# Nanobody variants against ribosomal protein bS20

A lone threonine sits among the arginines, lysines and hydrophobic side chains of a mostly helical site on bS20, a small ribosomal subunit protein from unclassified Gammaproteobacteria. All structures and outcomes described here were predicted computationally, and none was tested by experiment.

Target sequence: MANTKQAEKRNRQNEKNRQNNKWQISRMRTAIKNVRLQIAAKDYAESMNAFKIATSFIDRLESKGKIHCNTAARLKSRLNAAIKALLPVADAS

Starting nanobody: DVQLQESGGGLVQAGGSLRLSCAASGSISDMLLVGWWRQAPGKEREFVARILLAEDPDLADSVKGRFTISIDSAENTLALQMNRLKPEDTAVYYCFARYDDDYWGQGTQVTVSS

A model of the two together, with the target as the first chain:
């Protein structure tokens, strides 16, 4: 009986963890999609705003060990570069 | 609960090619990460190739230029094209998915003879 109740509690915690992971992945995907939509709209200010939100989700997944640090850095760098490409070329070094 | 099934393994001569495929019960496009790991006898499982968010591929240095990883959205499969195979590529190849949890396939044997 006690082992069965502990197994049921562990199963419920595992399912809650899976739902939390699913939710965080979905929120990050939506945030990145919004960055890309704003880039396509050529809206630098909204792209940067969306990028800050996406970065917070990427960093959260990285801190949980779901994304390797090099992978997270590469993803953020690629998004940032795409946003900066909206700026006039004379500004680029 | 995602289930992964590998196929395409087998025996091939050095210099040859094989294409591995991994069928998934969940949508691969929704997953955080999908990829391939391999384990040779007496060695630890090692990274081969992965795709982040269905669009950002990365490959181990030892297979860059020889292996290509891709997703077929219509068939909902992950593929690993392995060219110019070497005896050192002999291993069990595992499909991996990270979504709401981490999932591994059963593995498929690839044997490269000299």
């Amino acid at each position: 009986m006690a082992n069965t109740k502990q197994a049921e509690k562990r199963n419920r915690q595992n399912e809650k963890n899976r739902q939390n992971n699913k939710w965080q992945i979905s929120r990050m995907r939506t945030a990145i999609k919004n960055v890309r939509l704003q880039i396509a709209a050529k809206d630098y200010a909204e792209s940067m705003n969306a990028f800050k939100i996406a970065t917070s989700f990427i960093d959260r997944l990285e801190s949980k060990g779901k994304i390797h640090c090099n992978t997270a850095a590469r993803l953020k760098s690629r998004l940032n570069a795409a946003i900066k490409a909206l700026l006039p070329v004379a500004d680029a070094s | 609960d995602v289930q992964l099934q590998e196929s395409g393994g087998g025996l091939v001569q050095a210099g040859g090619s094989l294409r591995l495929s991994c069928a998934a019960s969940g949508s691969i496009s929704d997953m955080l990460l999908v990829g391939w790991w391999r384990q040779a006898p007496g060695k630890e499982r090692e990274f081969v190739a992965r795709i982040l968010l269905a669009e950002d591929p990365d490959l181990a240095d030892s297979v860059k230029g020889r292996f290509t990883i891709s997703i077929d959205s219509a068939e909902n499969t992950l593929a690993l094209q392995m060219n110019r195979l070497k005896p050192e590529d002999t291993a069990v190849y595992y499909c991996f998915a990270r979504y709401d949890d981490d999932y591994w396939g059963q593995g498929t044997q690839v044997t490269v003879s000299s």

Numbering runs sequentially along each chain, without an antibody scheme, and all mutations were in the nanobody. At the start, its CDR1 loop lay against the target's Ile25, Arg29, Lys66 and Ile67. CDR2 reached that threonine, Thr71, along with Met28 and nearby arginines, while CDR3 met the target's Arg18, Asn21, Lys22 and Lys66.

## Aspartate 58 to phenylalanine

The nanobody's Asp58, in CDR2, formed a salt bridge with the target's Arg74. With phenylalanine there, the variant ranked higher than the start and became the best design so far. The ring only grazed Arg74, so the contacts did not explain the gain, though the salt bridge was evidently dispensable.

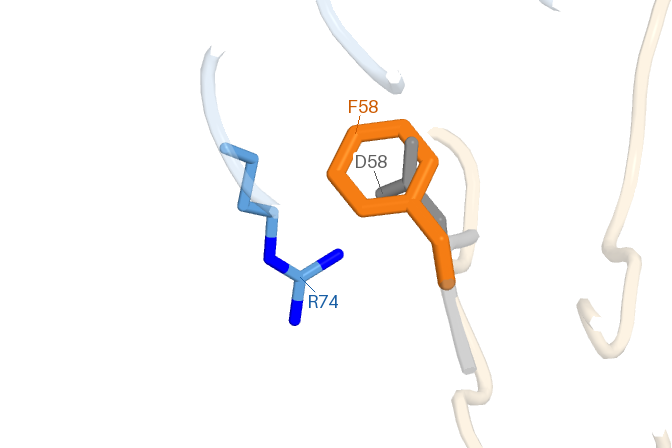
Aspartate 58 to phenylalanine beside the target's Arg74, with the old side chain gray, the new one orange and target residues blue. These views use one predicted model apiece and draw its polar contacts as dashes; the text goes by what most predictions agree on, which may be fewer bonds.

## Aspartate 100 to leucine

In CDR3, Asp100 rested against the target's Arg18 and Lys22 and made a backbone hydrogen bond to Asn21. The leucine variant scored far below the best design so far and was dropped. It could not be placed reliably on the target, perhaps because this version of the interface could not spare an acid among those basic residues.

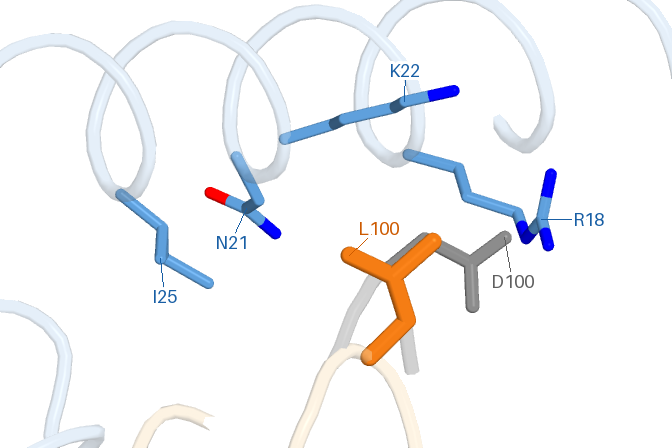
Aspartate 100 to leucine, with the target's Arg18, Asn21, Lys22 and Ile25.

## Leucine 59 to tyrosine

Leu59 of CDR2 had no lasting contact with the target. Tyrosine left the ranking essentially unchanged and was not kept. It found no steady partner either, although the nanobody's Asp101 gained contact with the target's Arg18. The side chain probably lay too far out to matter.

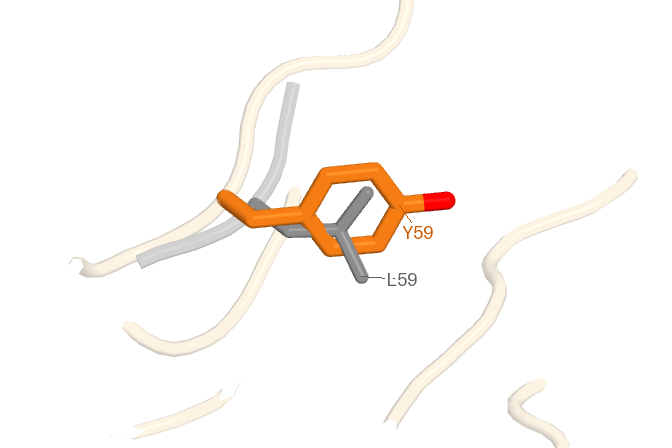
Leucine 59 to tyrosine, with no target residue near enough to be drawn.

## Arginine 50 to histidine

Arg50 in CDR2 hydrogen-bonded to the target's Thr71 and lay close to the like charge of its Arg74. Histidine ranked far higher, and this variant became the best design so far.

His50 kept the hydrogen bond and also packed against Thr71. The nanobody's Leu52 now touched the target's Leu75, its Pro57 backbone bonded to Arg78, and its Asp56 exchanged a salt bridge with Arg74 for one with Arg36. A shorter, mostly neutral side chain likely relieved the repulsion and let the loop settle.

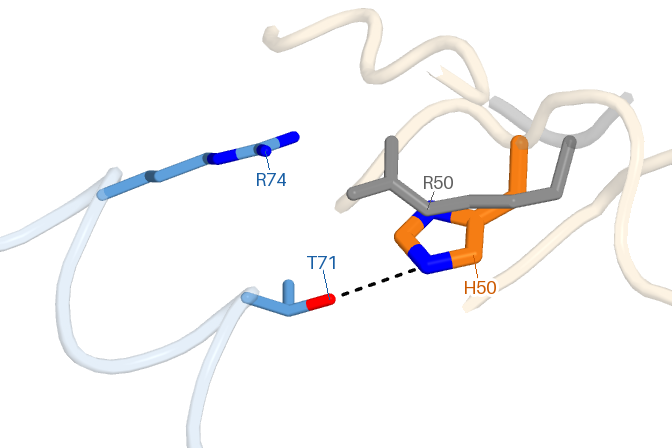
Arginine 50 to histidine, with the target's Thr71 and Arg74.

## Leucine 53 to arginine

Leu53, also in CDR2, lay against the target's Met28 and Arg29. Arginine sent the variant far below the best design so far, and it was discarded. No dependable binding pose emerged. A long, positive side chain probably suited neither the hydrophobic methionine nor the neighboring arginine.

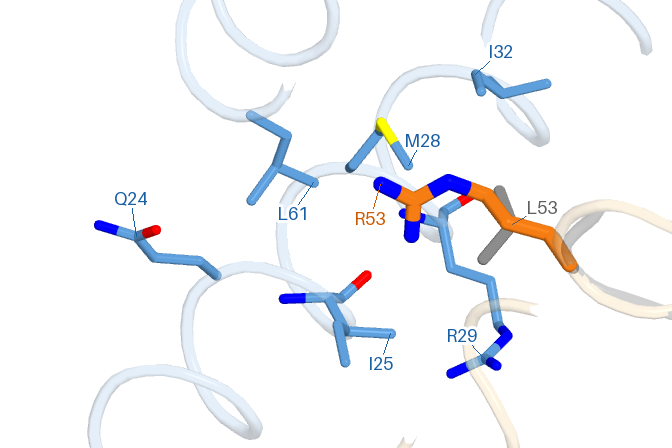
Leucine 53 to arginine, laid onto the earlier design's pose, with the target's Gln24, Ile25, Met28, Arg29, Ile32 and Leu61.

## Leucine 52 to valine

The nanobody's Leu52 touched the target's Leu75. Shortened to valine, it gave a variant that ranked far lower and was set aside. Val52 sat against the target's Thr71 instead, while His50 lost both its hydrogen bond and its packing there. The nanobody's Leu53 and Asp56 picked up Leu75, and Asp56 switched from Arg36 back to Arg74. Valine may have been too short to hold CDR2 in position.

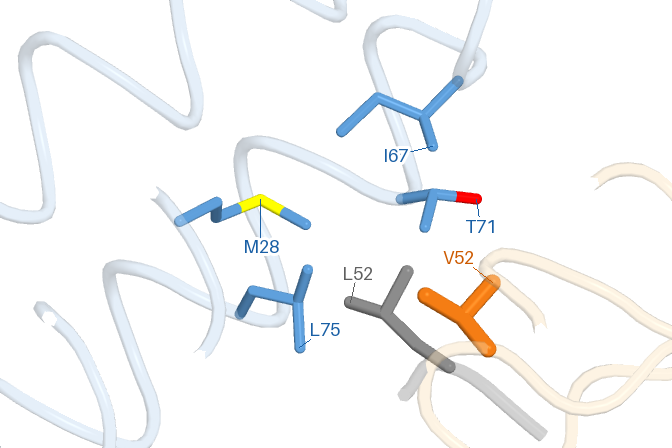
Leucine 52 to valine, with the target's Met28, Ile67, Thr71 and Leu75.

## Leucine 52 to methionine

Methionine, longer and unbranched, was next to replace Leu52 against the target's Leu75. The variant scored far below the best design so far, so leucine stayed. Met52 lay on the target's Ile67 and Thr71. The hydrogen bonds from His50 to Thr71 and from the Pro57 backbone to Arg78 disappeared, and Asp56 left Arg36 for Arg74 and Arg78. Hydrophobicity alone was apparently not enough.

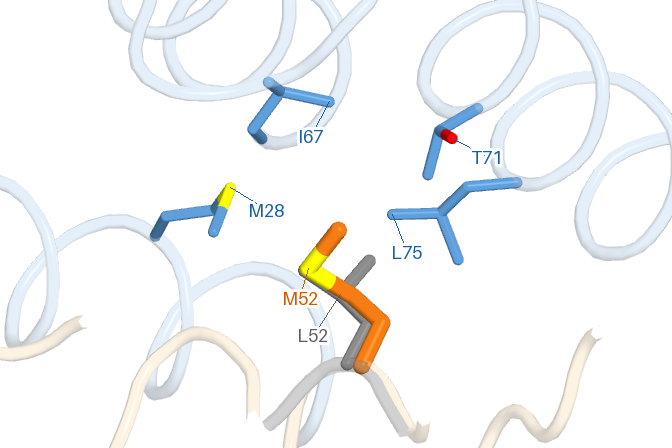
Leucine 52 to methionine, with the target's Met28, Ile67, Thr71 and Leu75.

## Aspartate 100 to leucine, with histidine 50

This mutation was repeated in the design carrying His50, where Asp100 still touched the target's Arg18 and Lys22 and bonded to Asn21 through its backbone. The variant ranked higher and took over as the best design so far.

Leu100 packed against the target's Arg18, Asn21 and Lys22, plausibly using the carbon stretches of their side chains. The nanobody's Tyr99 moved from Lys22 to Ile25, its Leu59 backbone bonded to Arg74, and its Glu55 lost a salt bridge with Arg36. Only position 50 differed from the earlier attempt, which suggests that a better seated CDR2 allowed CDR3 to trade charge for packing.

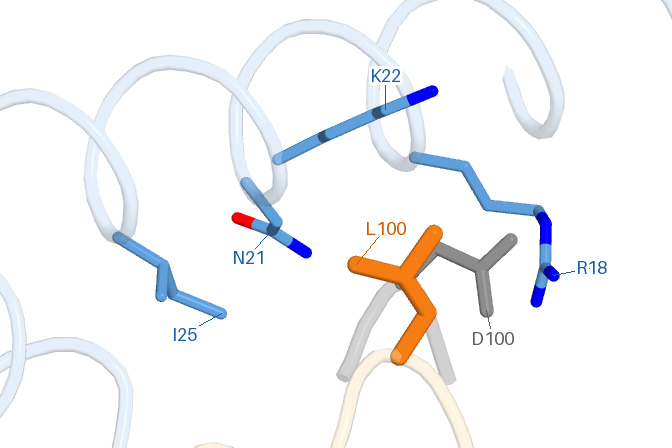
Aspartate 100 to leucine in the His50 design, with the target's Arg18, Asn21, Lys22 and Ile25.

## Leucine 52 to phenylalanine

By now the nanobody's Leu52 contacted both Ile67 and Leu75 of the target. Phenylalanine ranked far lower and was not carried forward. The ring kept those partners and added Thr71, but His50 lost its hydrogen bond to that threonine, Phe58 lost its packing on it, and Asp56 lost Arg36. Gains elsewhere, including a salt bridge from Glu55 to Arg36, did not compensate. Every replacement for Leu52 touched Thr71 and cost the His50 bond, so leucine's particular shape probably kept these neighbors aligned.

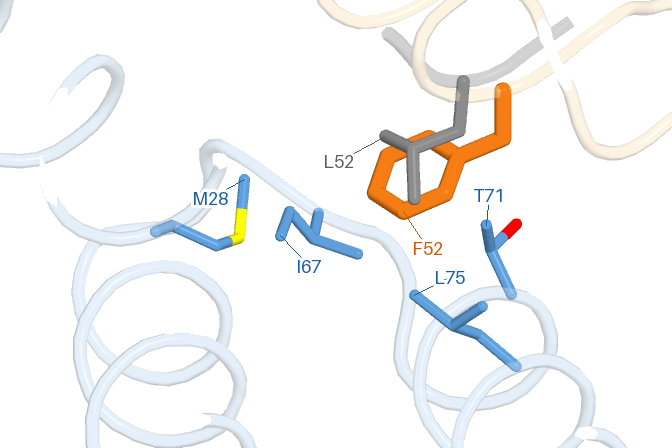
Leucine 52 to phenylalanine, with the target's Met28, Ile67, Thr71 and Leu75.

## Proline 57 to serine

The backbone of Pro57 in CDR2 hydrogen-bonded to the target's Arg78. A serine variant scored about level with the best design so far, and proline was retained. Ser57 made the same bond, suggesting that the loop did not need proline's rigidity to present it.

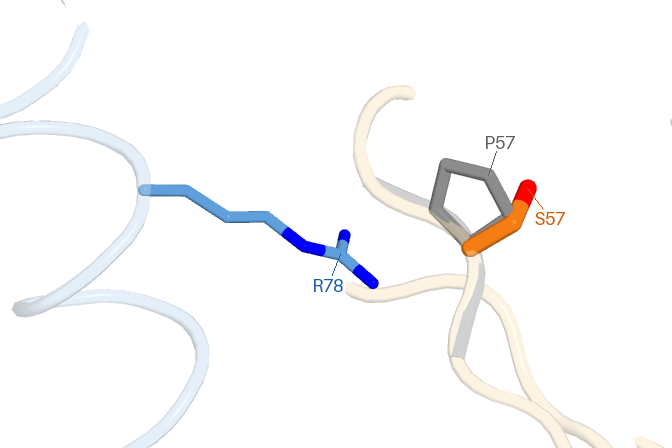
Proline 57 to serine, with the target's Arg78.

## Aspartate 30 to threonine

Asp30 in CDR1 reached the target's Arg29 through a backbone hydrogen bond. Changing it to threonine made no real difference to the ranking, and the mutation was not adopted. The bond persisted, and the nanobody's Glu55 regained its salt bridge with the target's Arg36. The charge at position 30 seemed to contribute little.

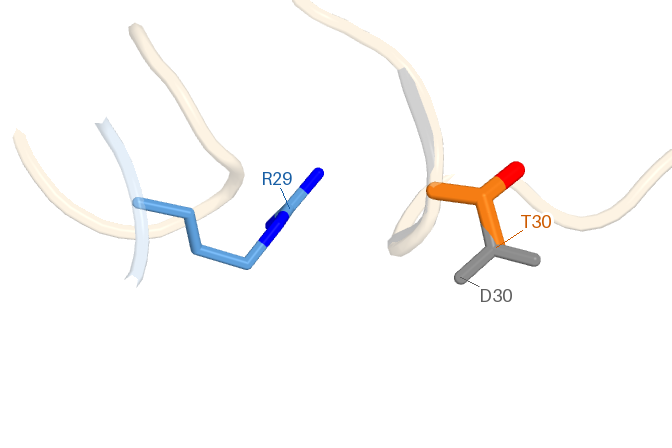
Aspartate 30 to threonine, with the target's Arg29.

## Tyrosine 99 to aspartate

Tyr99 of CDR3 leaned on the target's Ile25. With aspartate, the variant fell far below the best design so far and was rejected. The prediction gave no trustworthy placement. Although the site is basic overall, a small, charged side chain was probably a poor substitute for a ring covering isoleucine.

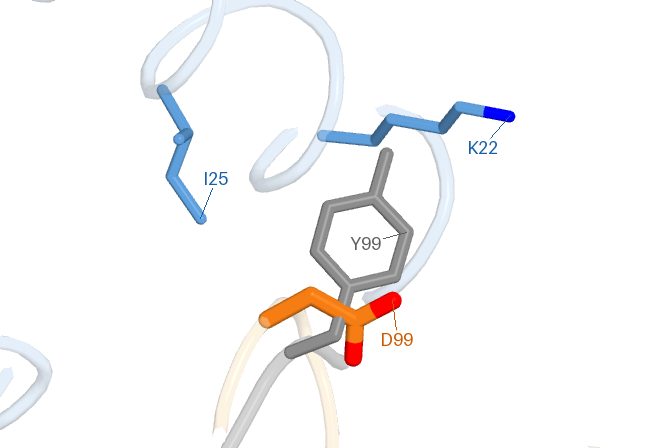
Tyrosine 99 to aspartate, with the target's Lys22 and Ile25.

## Phenylalanine 58 to asparagine

At this stage the nanobody's Phe58 packed against the target's Thr71, Arg74, Leu75 and Arg78. Asparagine ranked far lower, so phenylalanine remained. Asn58 touched only Arg74. Although some contacts appeared elsewhere, the nanobody's Leu32 lost Ile25, Asp56 lost Arg36, and the Leu59 backbone lost Arg74. The broad ring had likely become an anchor that a small polar group could not replace.

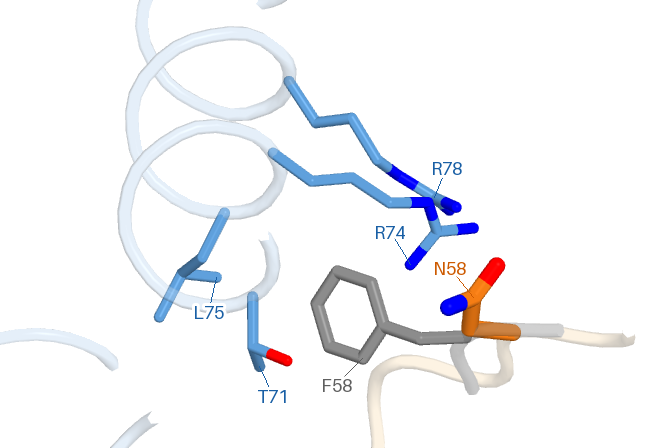
Phenylalanine 58 to asparagine, with the target's Thr71, Arg74, Leu75 and Arg78.

## Tyrosine 99 to arginine

Arginine was then tried in place of the nanobody's Tyr99, which lay on the target's Ile25. This variant scored far below the best design so far and was dropped. Arg99 scarcely reached Ile25, and the nanobody's Leu32 lost the target's Ile67, though Glu55 paired with Arg36. Since either charge fared badly, the loss of aromatic packing was the likeliest shared cause.

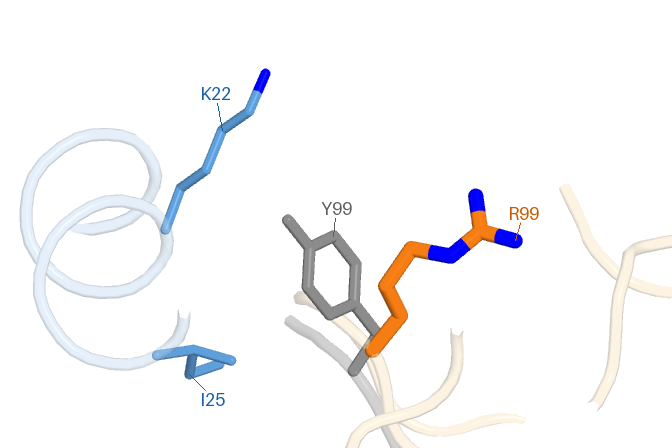
Tyrosine 99 to arginine, with the target's Lys22 and Ile25.

## Aspartate 30 to methionine

The nanobody's Asp30, whose backbone bonded to the target's Arg29, was changed to methionine. The ranking hardly moved, and aspartate stayed. As with threonine, the backbone bond survived and Glu55 formed a salt bridge with the target's Arg36, consistent with a position where the side chain mattered little.

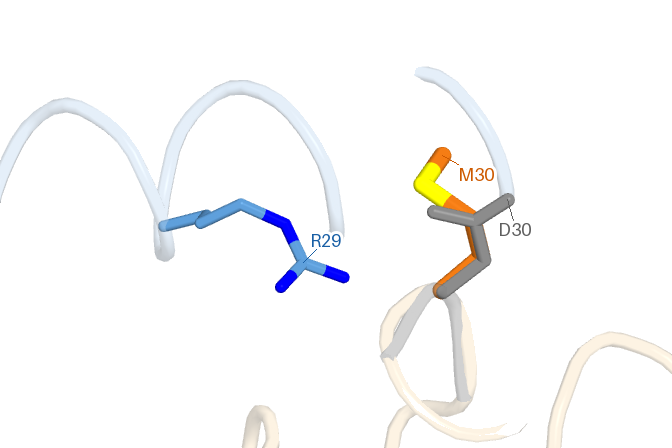
Aspartate 30 to methionine, with the target's Arg29.

## Leucine 53 to tryptophan

Tryptophan replaced the nanobody's Leu53, which rested on the target's Met28 and Arg29. The result ranked far lower and was not kept. Its position on the target was uncertain. Together with the arginine variant, this suggested limited room for anything much larger than leucine.

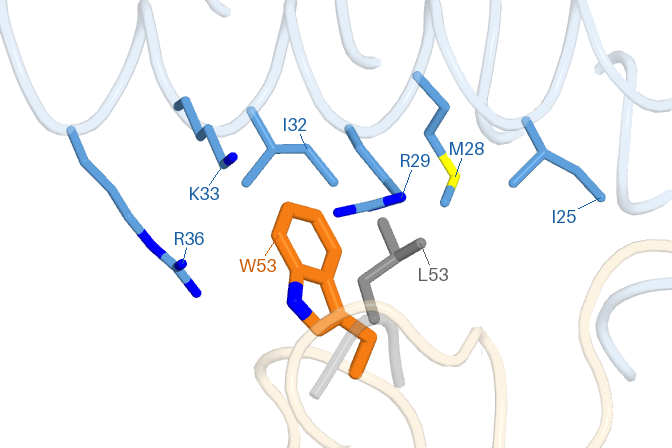
Leucine 53 to tryptophan, with the target's Ile25, Met28, Arg29, Ile32, Lys33 and Arg36.

## Leucine 32 to valine

Leu32 in CDR1 packed against the target's Ile25, Lys66 and Ile67. The valine variant scored far below the best design so far and was discarded. It had no convincing pose, possibly because the shorter side chain could not span the gap between the target's helix and loop.

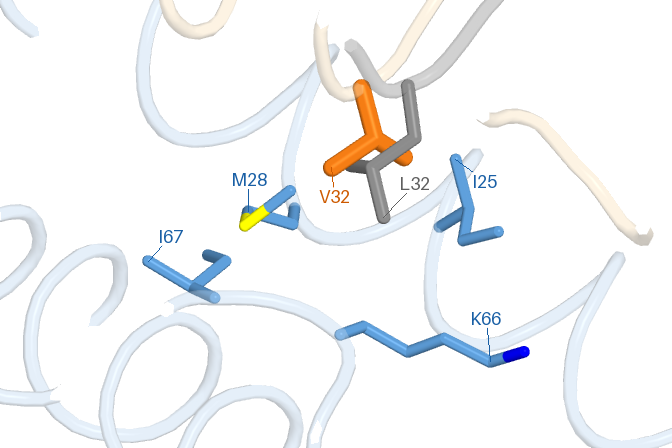
Leucine 32 to valine, with the target's Ile25, Met28, Lys66 and Ile67.

## The final design

The best design overall combined aspartate 58 to phenylalanine, arginine 50 to histidine and aspartate 100 to leucine. It ranked far higher than the start, and its interface was predicted with confidence.

Final nanobody: DVQLQESGGGLVQAGGSLRLSCAASGSISDMLLVGWWRQAPGKEREFVAHILLAEDPFLADSVKGRFTISIDSAENTLALQMNRLKPEDTAVYYCFARYLDDYWGQGTQVTVSS

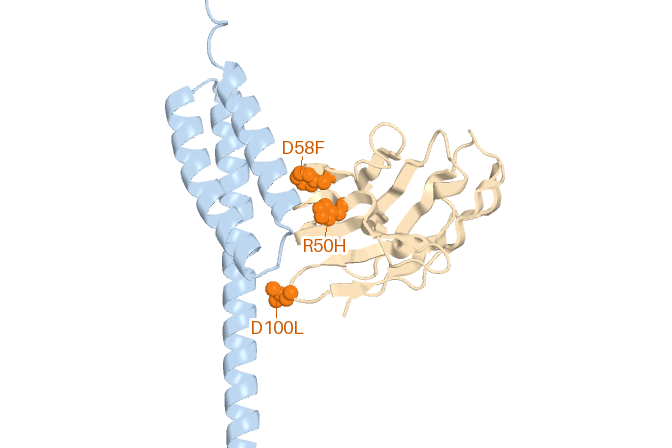
The whole final complex, with the target pale blue, the nanobody pale orange and the side chains that differ from the start as orange spheres.

## What this target wants from a binder

Despite the site's positive charge, the predictions favored closely fitted hydrophobic side chains. These were Leu32 against the target's Ile25, Lys66 and Ile67, Leu52 against Ile67 and Leu75, and Leu53 against Met28 and Arg29. They favored aromatic rings at position 58, across the target's Thr71, Arg74, Leu75 and Arg78, and at position 99, on Ile25. Position 50 did best with histidine, a compact hydrogen-bonding partner for Thr71, and leucine helped at position 100 only once His50 was present.

Around this core, the nanobody's Asp56 and Asp101 formed predicted salt bridges with the target's Arg36 and Arg18, and its Arg98 bonded to the backbone of Gly65 and Lys66, though none was tested by mutation. Positions 30, 57 and 59, which contributed through their backbones, tolerated the substitutions tried.

The predictions argued against reshaping the leucines at 32, 52 and 53, replacing the rings with small polar or charged groups, and putting arginine at 50, 53 or 99. They also gave no reason to chase every salt bridge, since well-fitted packing sometimes scored above an acid beside the target's arginines.